Substitutions at an antibody interface with human RBM26

This site on human RNA-binding protein 26 (RBM26) posed a problem of mixed chemistry. It consisted largely of loops, in which charged side chains, asparagines and exposed backbone lay beside aliphatic and aromatic groups. A binder covering such a surface has to bury the nonpolar groups while compensating the polar ones for the water they lose.

The target sequence was: TKLELRKVPPELNNISKLNEHFSRFGTLVNLQVAYNGDPEGALIQFATYEEAKKAISSTEAVLNNRFIKVYWHRE

The starting binder, an antibody Fv, was: VH: QVQLQESGAGLVKPSETLSLTCGVAGGSFSWYYWSWIRQPPGKGLEWIGEIKHSGSTNYNPSLKSRVTISVDTSKSQFSLKLSSVTAADTAVYYCARSPFYSLTDDAWFDYWGQGTLVTVSS VL: DIQMTQSPSILSASVGDRVTITCRASQSIDSWLAWYQQKPGKAPTLVIYDASSLESGVPSRFSGTESGTEFTLTISSLQPDDFATYYCQQYDRFPLTFGQGTKLEIK

Co-folded model of the target and the binder:
Amino acid sequence: TKLELRKVPPELNNISKLNEHFSRFGTLVNLQVAYNGDPEGALIQFATYEEAKKAISSTEAVLNNRFIKVYWHRE
Amino acid sequence: QVQLQESGAGLVKPSETLSLTCGVAGGSFSWYYWSWIRQPPGKGLEWIGEIKHSGSTNYNPSLKSRVTISVDTSKSQFSLKLSSVTAADTAVYYCARSPFYSLTDDAWFDYWGQGTLVTVSS
Amino acid sequence: DIQMTQSPSILSASVGDRVTITCRASQSIDSWLAWYQQKPGKAPTLVIYDASSLESGVPSRFSGTESGTEFTLTISSLQPDDFATYYCQQYDRFPLTFGQGTKLEIK
Repeated sequence: TKLELRKVPPELNNISKLNEHFSRFGTLVNLQVAYNGDPEGALIQFATYEEAKKAISSTEAVLNNRFIKVYWHRE
Repeated sequence: QVQLQESGAGLVKPSETLSLTCGVAGGSFSWYYWSWIRQPPGKGLEWIGEIKHSGSTNYNPSLKSRVTISVDTSKSQFSLKLSSVTAADTAVYYCARSPFYSLTDDAWFDYWGQGTLVTVSS
Repeated sequence: DIQMTQSPSILSASVGDRVTITCRASQSIDSWLAWYQQKPGKAPTLVIYDASSLESGVPSRFSGTESGTEFTLTISSLQPDDFATYYCQQYDRFPLTFGQGTKLEIK
């Protein structure tokens, strides 16, 4: 249910901006910016797998930036 | 065969707005990113920004406060406005195409206009 | 911003020489680098994309390689048509950035 973002511009890597984009796919239960010490990284957690799957499968560019990458988070 | 052609005034006074249009012929307009790139005389290249047919833009942060790129899909044209110009904005301005809808998000430039010199001078 | 630093700034060579031009990125950009050739008074033209893929119509004497953050354009046997200025460009992140250029001139 967790997605990891990479290459998020630091000036856009904040809770407000990421919530604005990702909340359209479902309910966010956790959102961490600068994840794992990476100023360009973030962690997004949805309430359900289907919501996370909808988000990662979307062709819409995150924050209108086609270089931001979305991966399934692995523990 | 795709052709890009810049047009607009070649002389602009300081503090005024530089305005250019790029006409696109010989190919699809809707499936690509369209960029403006400039080159001061004798110097290197600087990416200004891009636009796609929906009107969505990305700008170089160094210029973002002064740049507007717009599109007219019915005419297969996109344009550049750069406000509050100074002598530092004197350059050859190119329009260019990069791939769109590539799974690799390629942003290299496969077609370029011939370029147009814009001089900022009193 | 990712800075792209080219070396040398000017390279003098003779027809038939093997020449190399280097471009270093200020941080990792994977293989997302293109090379352009520009002749005086003309727009740049694409030579290499994705660090090593040759653009259609470009002679096979051109090649690109990468190692870490260092990228190299090689011309295996220089021809008269190859004297020009060469630029690298990264497309890993916005803003898109170019190297400052390497002028390849006749010795």

All structures and effects on binding described here were computed, and none was measured. Residues are numbered sequentially along each chain, without an antibody numbering scheme.

In the starting model, target R66 formed a salt bridge with heavy-chain E50, lay against heavy-chain Y33 and hydrogen bonded to the backbone of heavy-chain D106. Heavy-chain T57 and N58 hydrogen bonded to target N64, and light-chain F94 and L96 rested against target F67. Further salt bridges joined heavy-chain D105 to target K69, light-chain D92 to target K7, and light-chain R93 to target E40. Each step was made on, and compared with, the best variant so far, called the working design.

1. Heavy-chain E50D, in CDR-H2, was predicted to be damaging. The glutamate had formed a salt bridge with target R66, and the variant could not be placed reliably on the target. Aspartate keeps the charge but is one methylene shorter, which suggested that the pairing depended on reach as well as charge. E50 was retained.

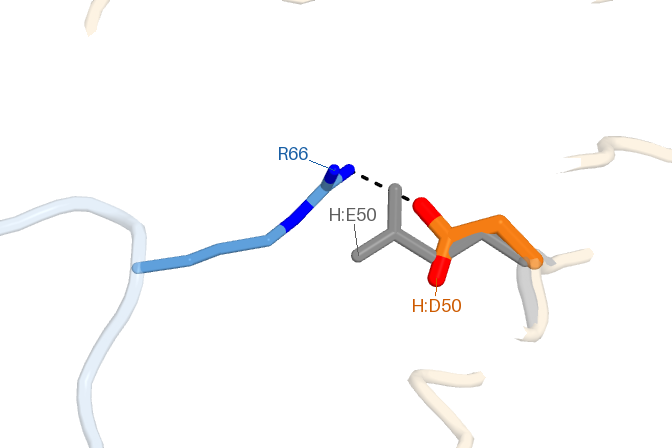
Heavy-chain E50D beside target R66, with the old binder laid onto the new pose, the old side chain in gray, the new one in orange and the target in blue. Throughout, dashed lines are the polar contacts of just the one model drawn; the text counts only contacts that most of the models share.

2. Heavy-chain T57L, also in CDR-H2, lowered predicted affinity. The threonine had bonded to target N64 through its backbone, which leucine could in principle also do, and no dependable model of the variant emerged to explain the loss. A small polar residue may have suited the local conformation better. The working design was unchanged.

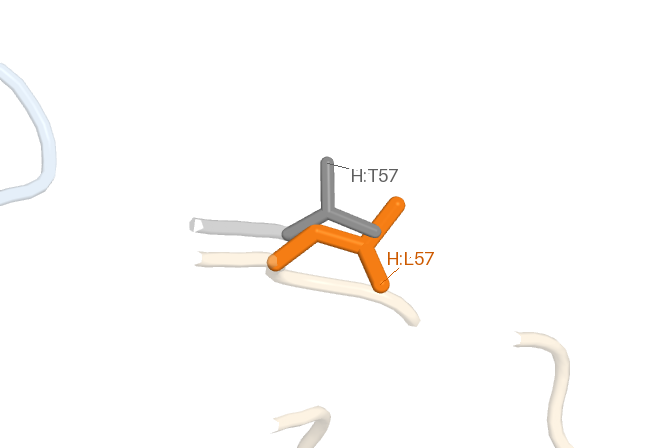
Heavy-chain T57L, with no target residue close enough to be drawn.

3. Heavy-chain A107N in CDR-H3, combined with light-chain F94D in CDR-L3, was predicted to be damaging and was discarded. The alanine had only grazed target R66 and F67, whereas the phenylalanine had lain against target N65 and F67. The new arrangement was uncertain. Exchanging an aromatic ring for a carboxylate beside F67 was a plausible cost, although the asparagine could also have contributed.

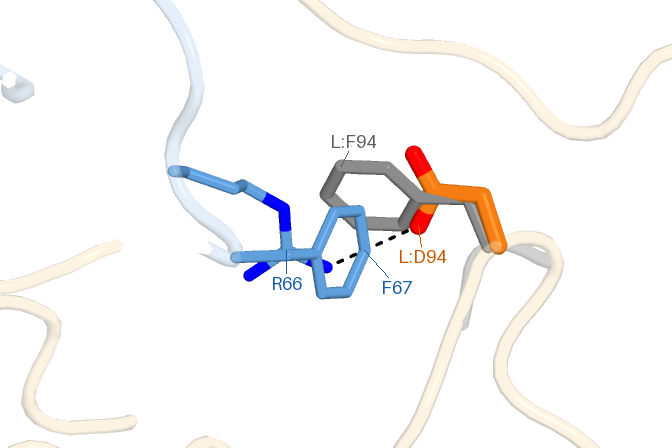
Light-chain F94D with target R66 and F67, the old binder laid onto the new pose.

4. With heavy-chain A107G and light-chain F94Y, predicted affinity was higher, and both entered the working design. Glycine brushed target R66 and F67 much as alanine had, and tyrosine preserved the contacts with target N65 and F67. Elsewhere, heavy-chain D105 settled against target K69. Such similar contacts did not clearly explain the gain. Added loop freedom from glycine, or a hydroxyl suited to partly polar surroundings, might have been responsible.

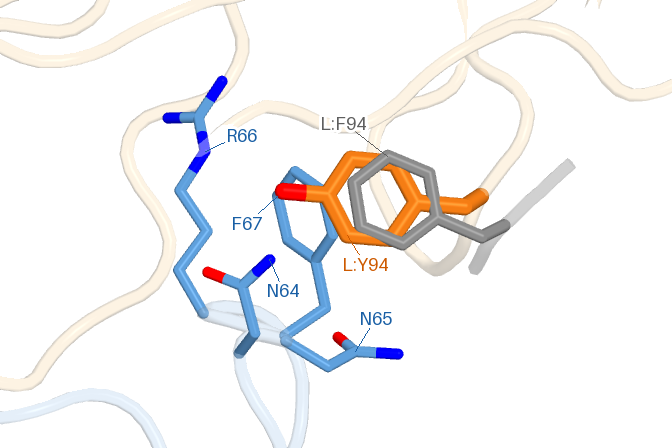
Light-chain F94Y with target N64, N65, R66 and F67.

5. Light-chain Y91W/Y94L, in CDR-L3, gave a much lower predicted affinity. Y91 had made marginal contact with target F67, while Y94 had covered target N65 and F67. No trustworthy pose was obtained for the variant. The larger indole may have crowded this region, or leucine may have been a poor substitute for a flat ring. Both tyrosines were kept.

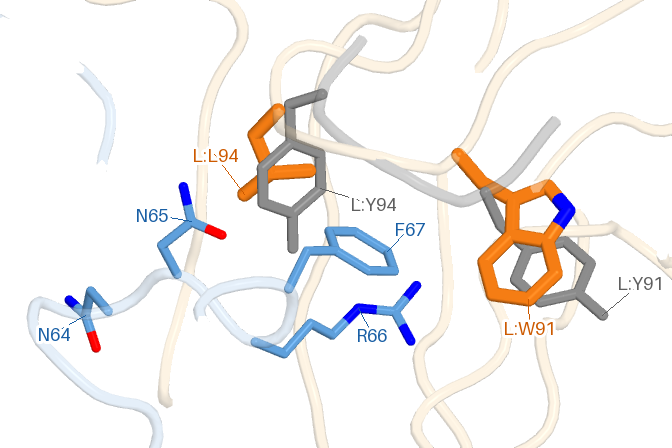
Light-chain Y91W/Y94L with target N64, N65, R66 and F67.

6. Pairing heavy-chain N58R with the light-chain reversion Y94F was predicted to be damaging, and neither was adopted. N58, in CDR-H2, had hydrogen bonded to the backbone of target N64, and Y94 had contacted target N65 and F67. The variant's contacts could not be assigned. Because phenylalanine had made those same contacts in the starting model, the long, charged arginine seemed the likelier cause, but a cost from losing the hydroxyl was not excluded.

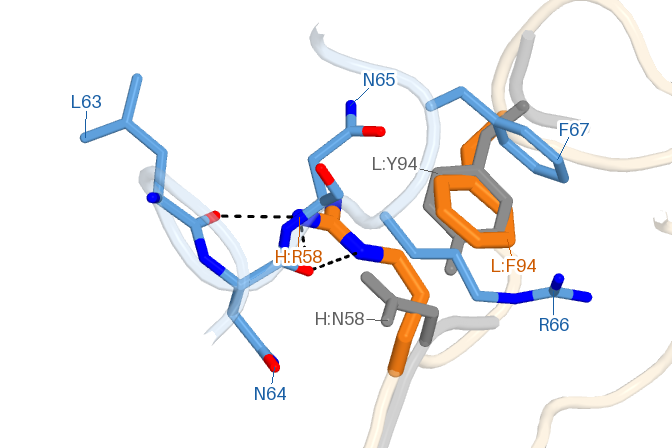
Heavy-chain N58R and light-chain Y94F with target residues L63 to F67.

7. Predicted affinity fell sharply with heavy-chain E50Y/L103Y, and the working design stood. E50 had paired with target R66, whereas L103, in CDR-H3, had lacked any persistent target contact. The variant had no well-defined binding mode. Taken with step 1, the result pointed to loss of the salt bridge, although the tyrosine at position 103 was not tested alone.

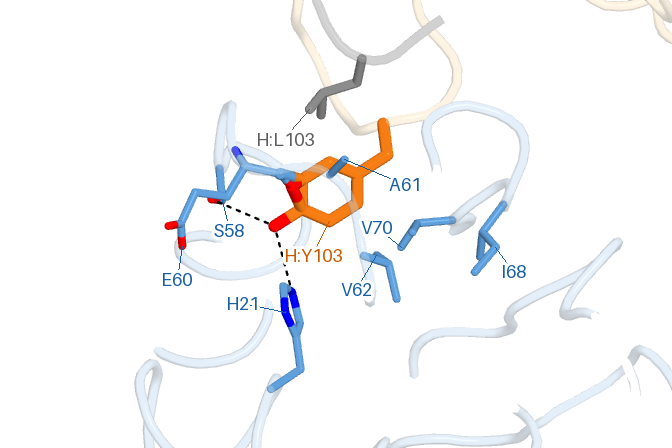
Heavy-chain L103Y with target H21, S58, E60, A61, V62, I68 and V70.

8. Heavy-chain K52Y/L103F was predicted to be advantageous and was carried forward. Neither original residue had engaged the target consistently. Y52, in CDR-H2, now hydrogen bonded to the backbone of target T59, and F103 met the helical target residue I56. In addition, heavy-chain W31 came against target T59, and heavy-chain F100 against target A61 and R66. The gain probably reflected this broader footprint, with one aromatic residue satisfying exposed backbone and the other covering nonpolar surface, but their shares could not be separated.

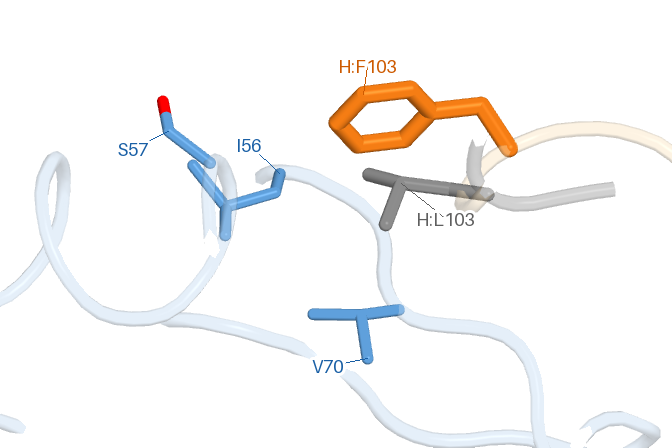
Heavy-chain L103F with target I56, S57 and V70, the old binder laid onto the new pose.

9. Heavy-chain F103E with light-chain D92W was predicted to be tolerated, but offered no clear gain and was not kept. Glutamate still lay against target I56. Tryptophan, in CDR-L3, preserved the backbone hydrogen bond to target K7 and replaced the salt bridge with packing against that lysine. In the heavy chain, D105 lost its salt bridges to target K7 and K69, while D106 paired with K69, F100 reached target E60, and S102 bonded backbone to backbone with target V70. These changes may have offset one another.

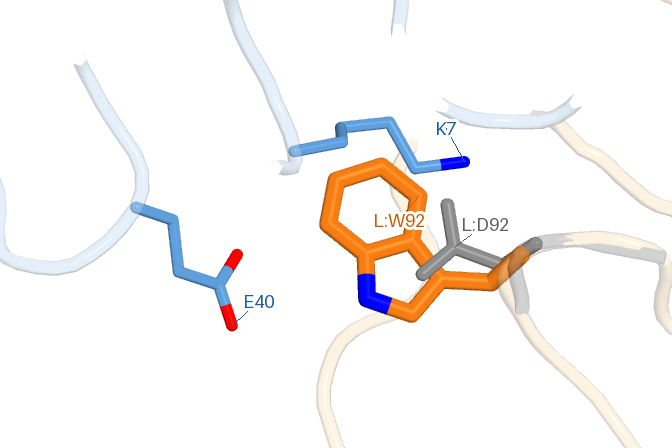
Light-chain D92W with target K7 and E40.

10. Heavy-chain T57S/D106K left predicted affinity about the same, and the working design was retained. Position 57 still bonded to target N64 and position 106 to target R66, each through its own backbone, which may explain why even a charge reversal was accommodated. Light-chain D30 gained a salt bridge with target K7, while heavy-chain P99 and F100 lost contacts with target R66.

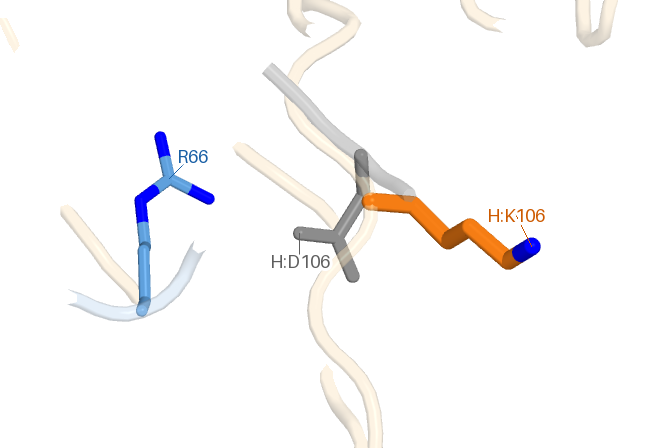
Heavy-chain D106K with target R66.

11. Heavy-chain W31N/D106T was predicted to be strongly advantageous and became the working design. Asparagine, in CDR-H1, lay against target T59 as tryptophan had. Where D106 had used its backbone, T106 hydrogen bonded to target R66 through its side chain and also contacted target F67. Heavy-chain F100 extended to target T59 and E60, and heavy-chain F103 to target V62, although some polar contacts were lost, including the salt bridge from heavy-chain D105 to target K7. Threonine's hydroxyl and methyl groups plausibly suited the adjacent arginine and phenylalanine, but removal of the bulky tryptophan could also have mattered.

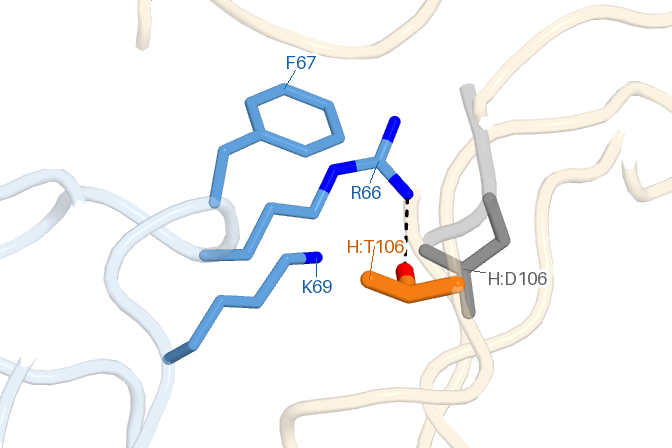
Heavy-chain D106T with target R66, F67 and K69.

12. For heavy-chain T57S/G107Y, predicted affinity was lower, and the pair was set aside. Serine kept the backbone bond to target N64. Tyrosine only skimmed target R66 and lacked glycine's slight contact with target F67. Despite some new packing by CDR-H2, hydrogen bonds from heavy-chain S98 to target R66 and from the heavy-chain F103 backbone to target K69 disappeared. Since T57S had been part of a tolerated pair in step 10, distortion of CDR-H3 by the large ring was the more likely explanation.

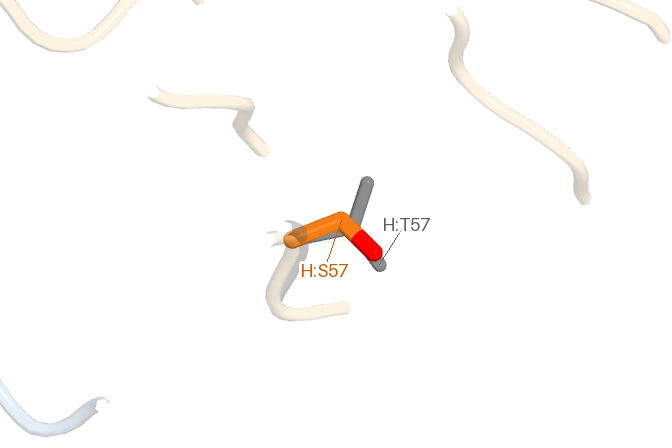
Heavy-chain T57S, with no target residue near enough to be shown.

13. Heavy-chain S56Y/T104Y was predicted to be severely damaging and was rejected. Y56, in CDR-H2, pressed against target N64, which serine had scarcely reached, but neighbouring T57 lost its backbone bond to that residue. In CDR-H3, T104 had rested against target Y71, whereas Y104 found no stable partner, and F103 withdrew from target I56 and V62. New polar contacts from heavy-chain S102 and D105 evidently did not compensate. Either ring may have displaced its loop.

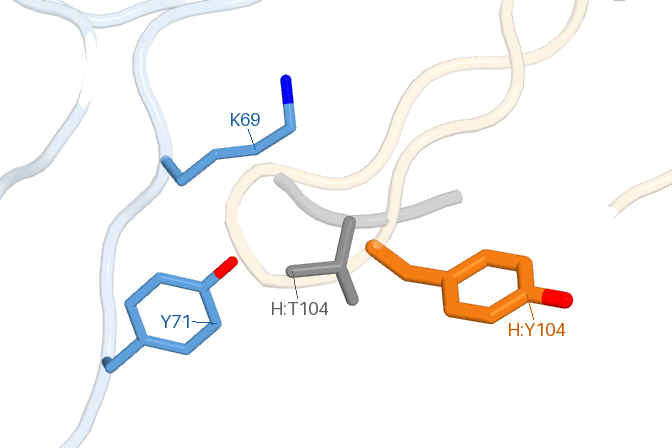
Heavy-chain T104Y with target K69 and Y71.

14. The single heavy-chain substitution T106Q was predicted to be tolerated, with essentially no change, so T106 remained. Glutamine kept the side-chain hydrogen bond to target R66 and the contact with target F67, and also lay along R66 and bonded to its backbone. Meanwhile, heavy-chain F100 left target E60, and heavy-chain F103 lost its backbone bond to target K69. Either neutral polar residue appeared able to serve here, and added local contacts did not ensure higher predicted affinity.

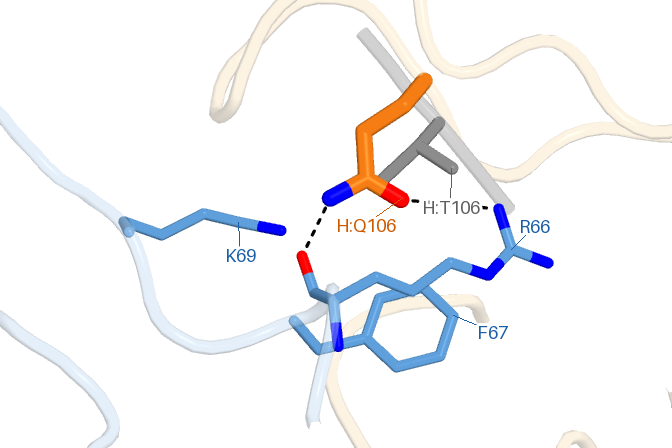
Heavy-chain T106Q with target R66, F67 and K69.

The best design overall was that of step 11, which carried heavy-chain W31N/K52Y/L103F/D106T/A107G and light-chain F94Y. Its predicted affinity was much higher than that of the start, and its interface was modelled with confidence.

Its sequence was: VH: QVQLQESGAGLVKPSETLSLTCGVAGGSFSNYYWSWIRQPPGKGLEWIGEIYHSGSTNYNPSLKSRVTISVDTSKSQFSLKLSSVTAADTAVYYCARSPFYSFTDTGWFDYWGQGTLVTVSS VL: DIQMTQSPSILSASVGDRVTITCRASQSIDSWLAWYQQKPGKAPTLVIYDASSLESGVPSRFSGTESGTEFTLTISSLQPDDFATYYCQQYDRYPLTFGQGTKLEIK

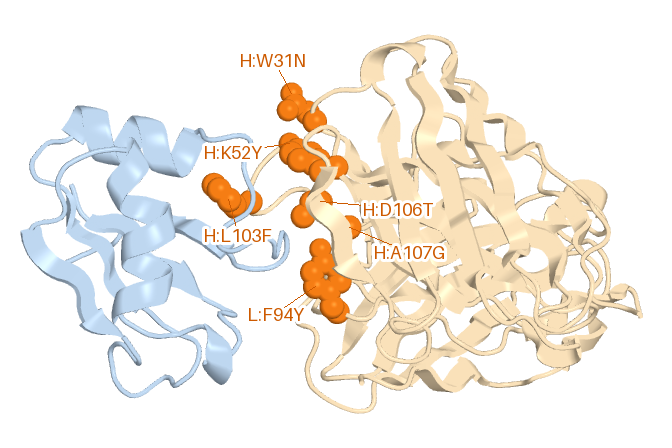
The whole final complex, with the target in pale blue, the binder in pale orange and the side chains that differ from the start as orange spheres.

Overall, the predictions favored a binder that enclosed target R66 and F67. Around the arginine, this meant a full-length glutamate at heavy-chain position 50, supported by heavy-chain Y33, S98 and F100, and a neutral hydrogen-bonding residue, threonine or glutamine, at heavy-chain position 106. Around the phenylalanine, it meant an aromatic residue at light-chain position 94, flanked by light-chain Y91 and L96. Heavy-chain T57 and N58 held target N64, while heavy-chain Y52, F100 and F103 extended the interface over target I56 and T59 to V62. The ring at heavy-chain position 103 and the charge at light-chain position 92 seemed less essential, since they could be replaced together.

The predictions disfavored shortening heavy-chain E50 or placing leucine at heavy-chain position 57. With less certainty, because the substitutions came in pairs, they also argued against a nonaromatic residue at light-chain position 94, tryptophan at light-chain position 91, arginine at heavy-chain position 58 and tyrosine at heavy-chain position 50. At heavy-chain positions 56, 104 and 107, the same paired evidence favored small residues over bulky rings.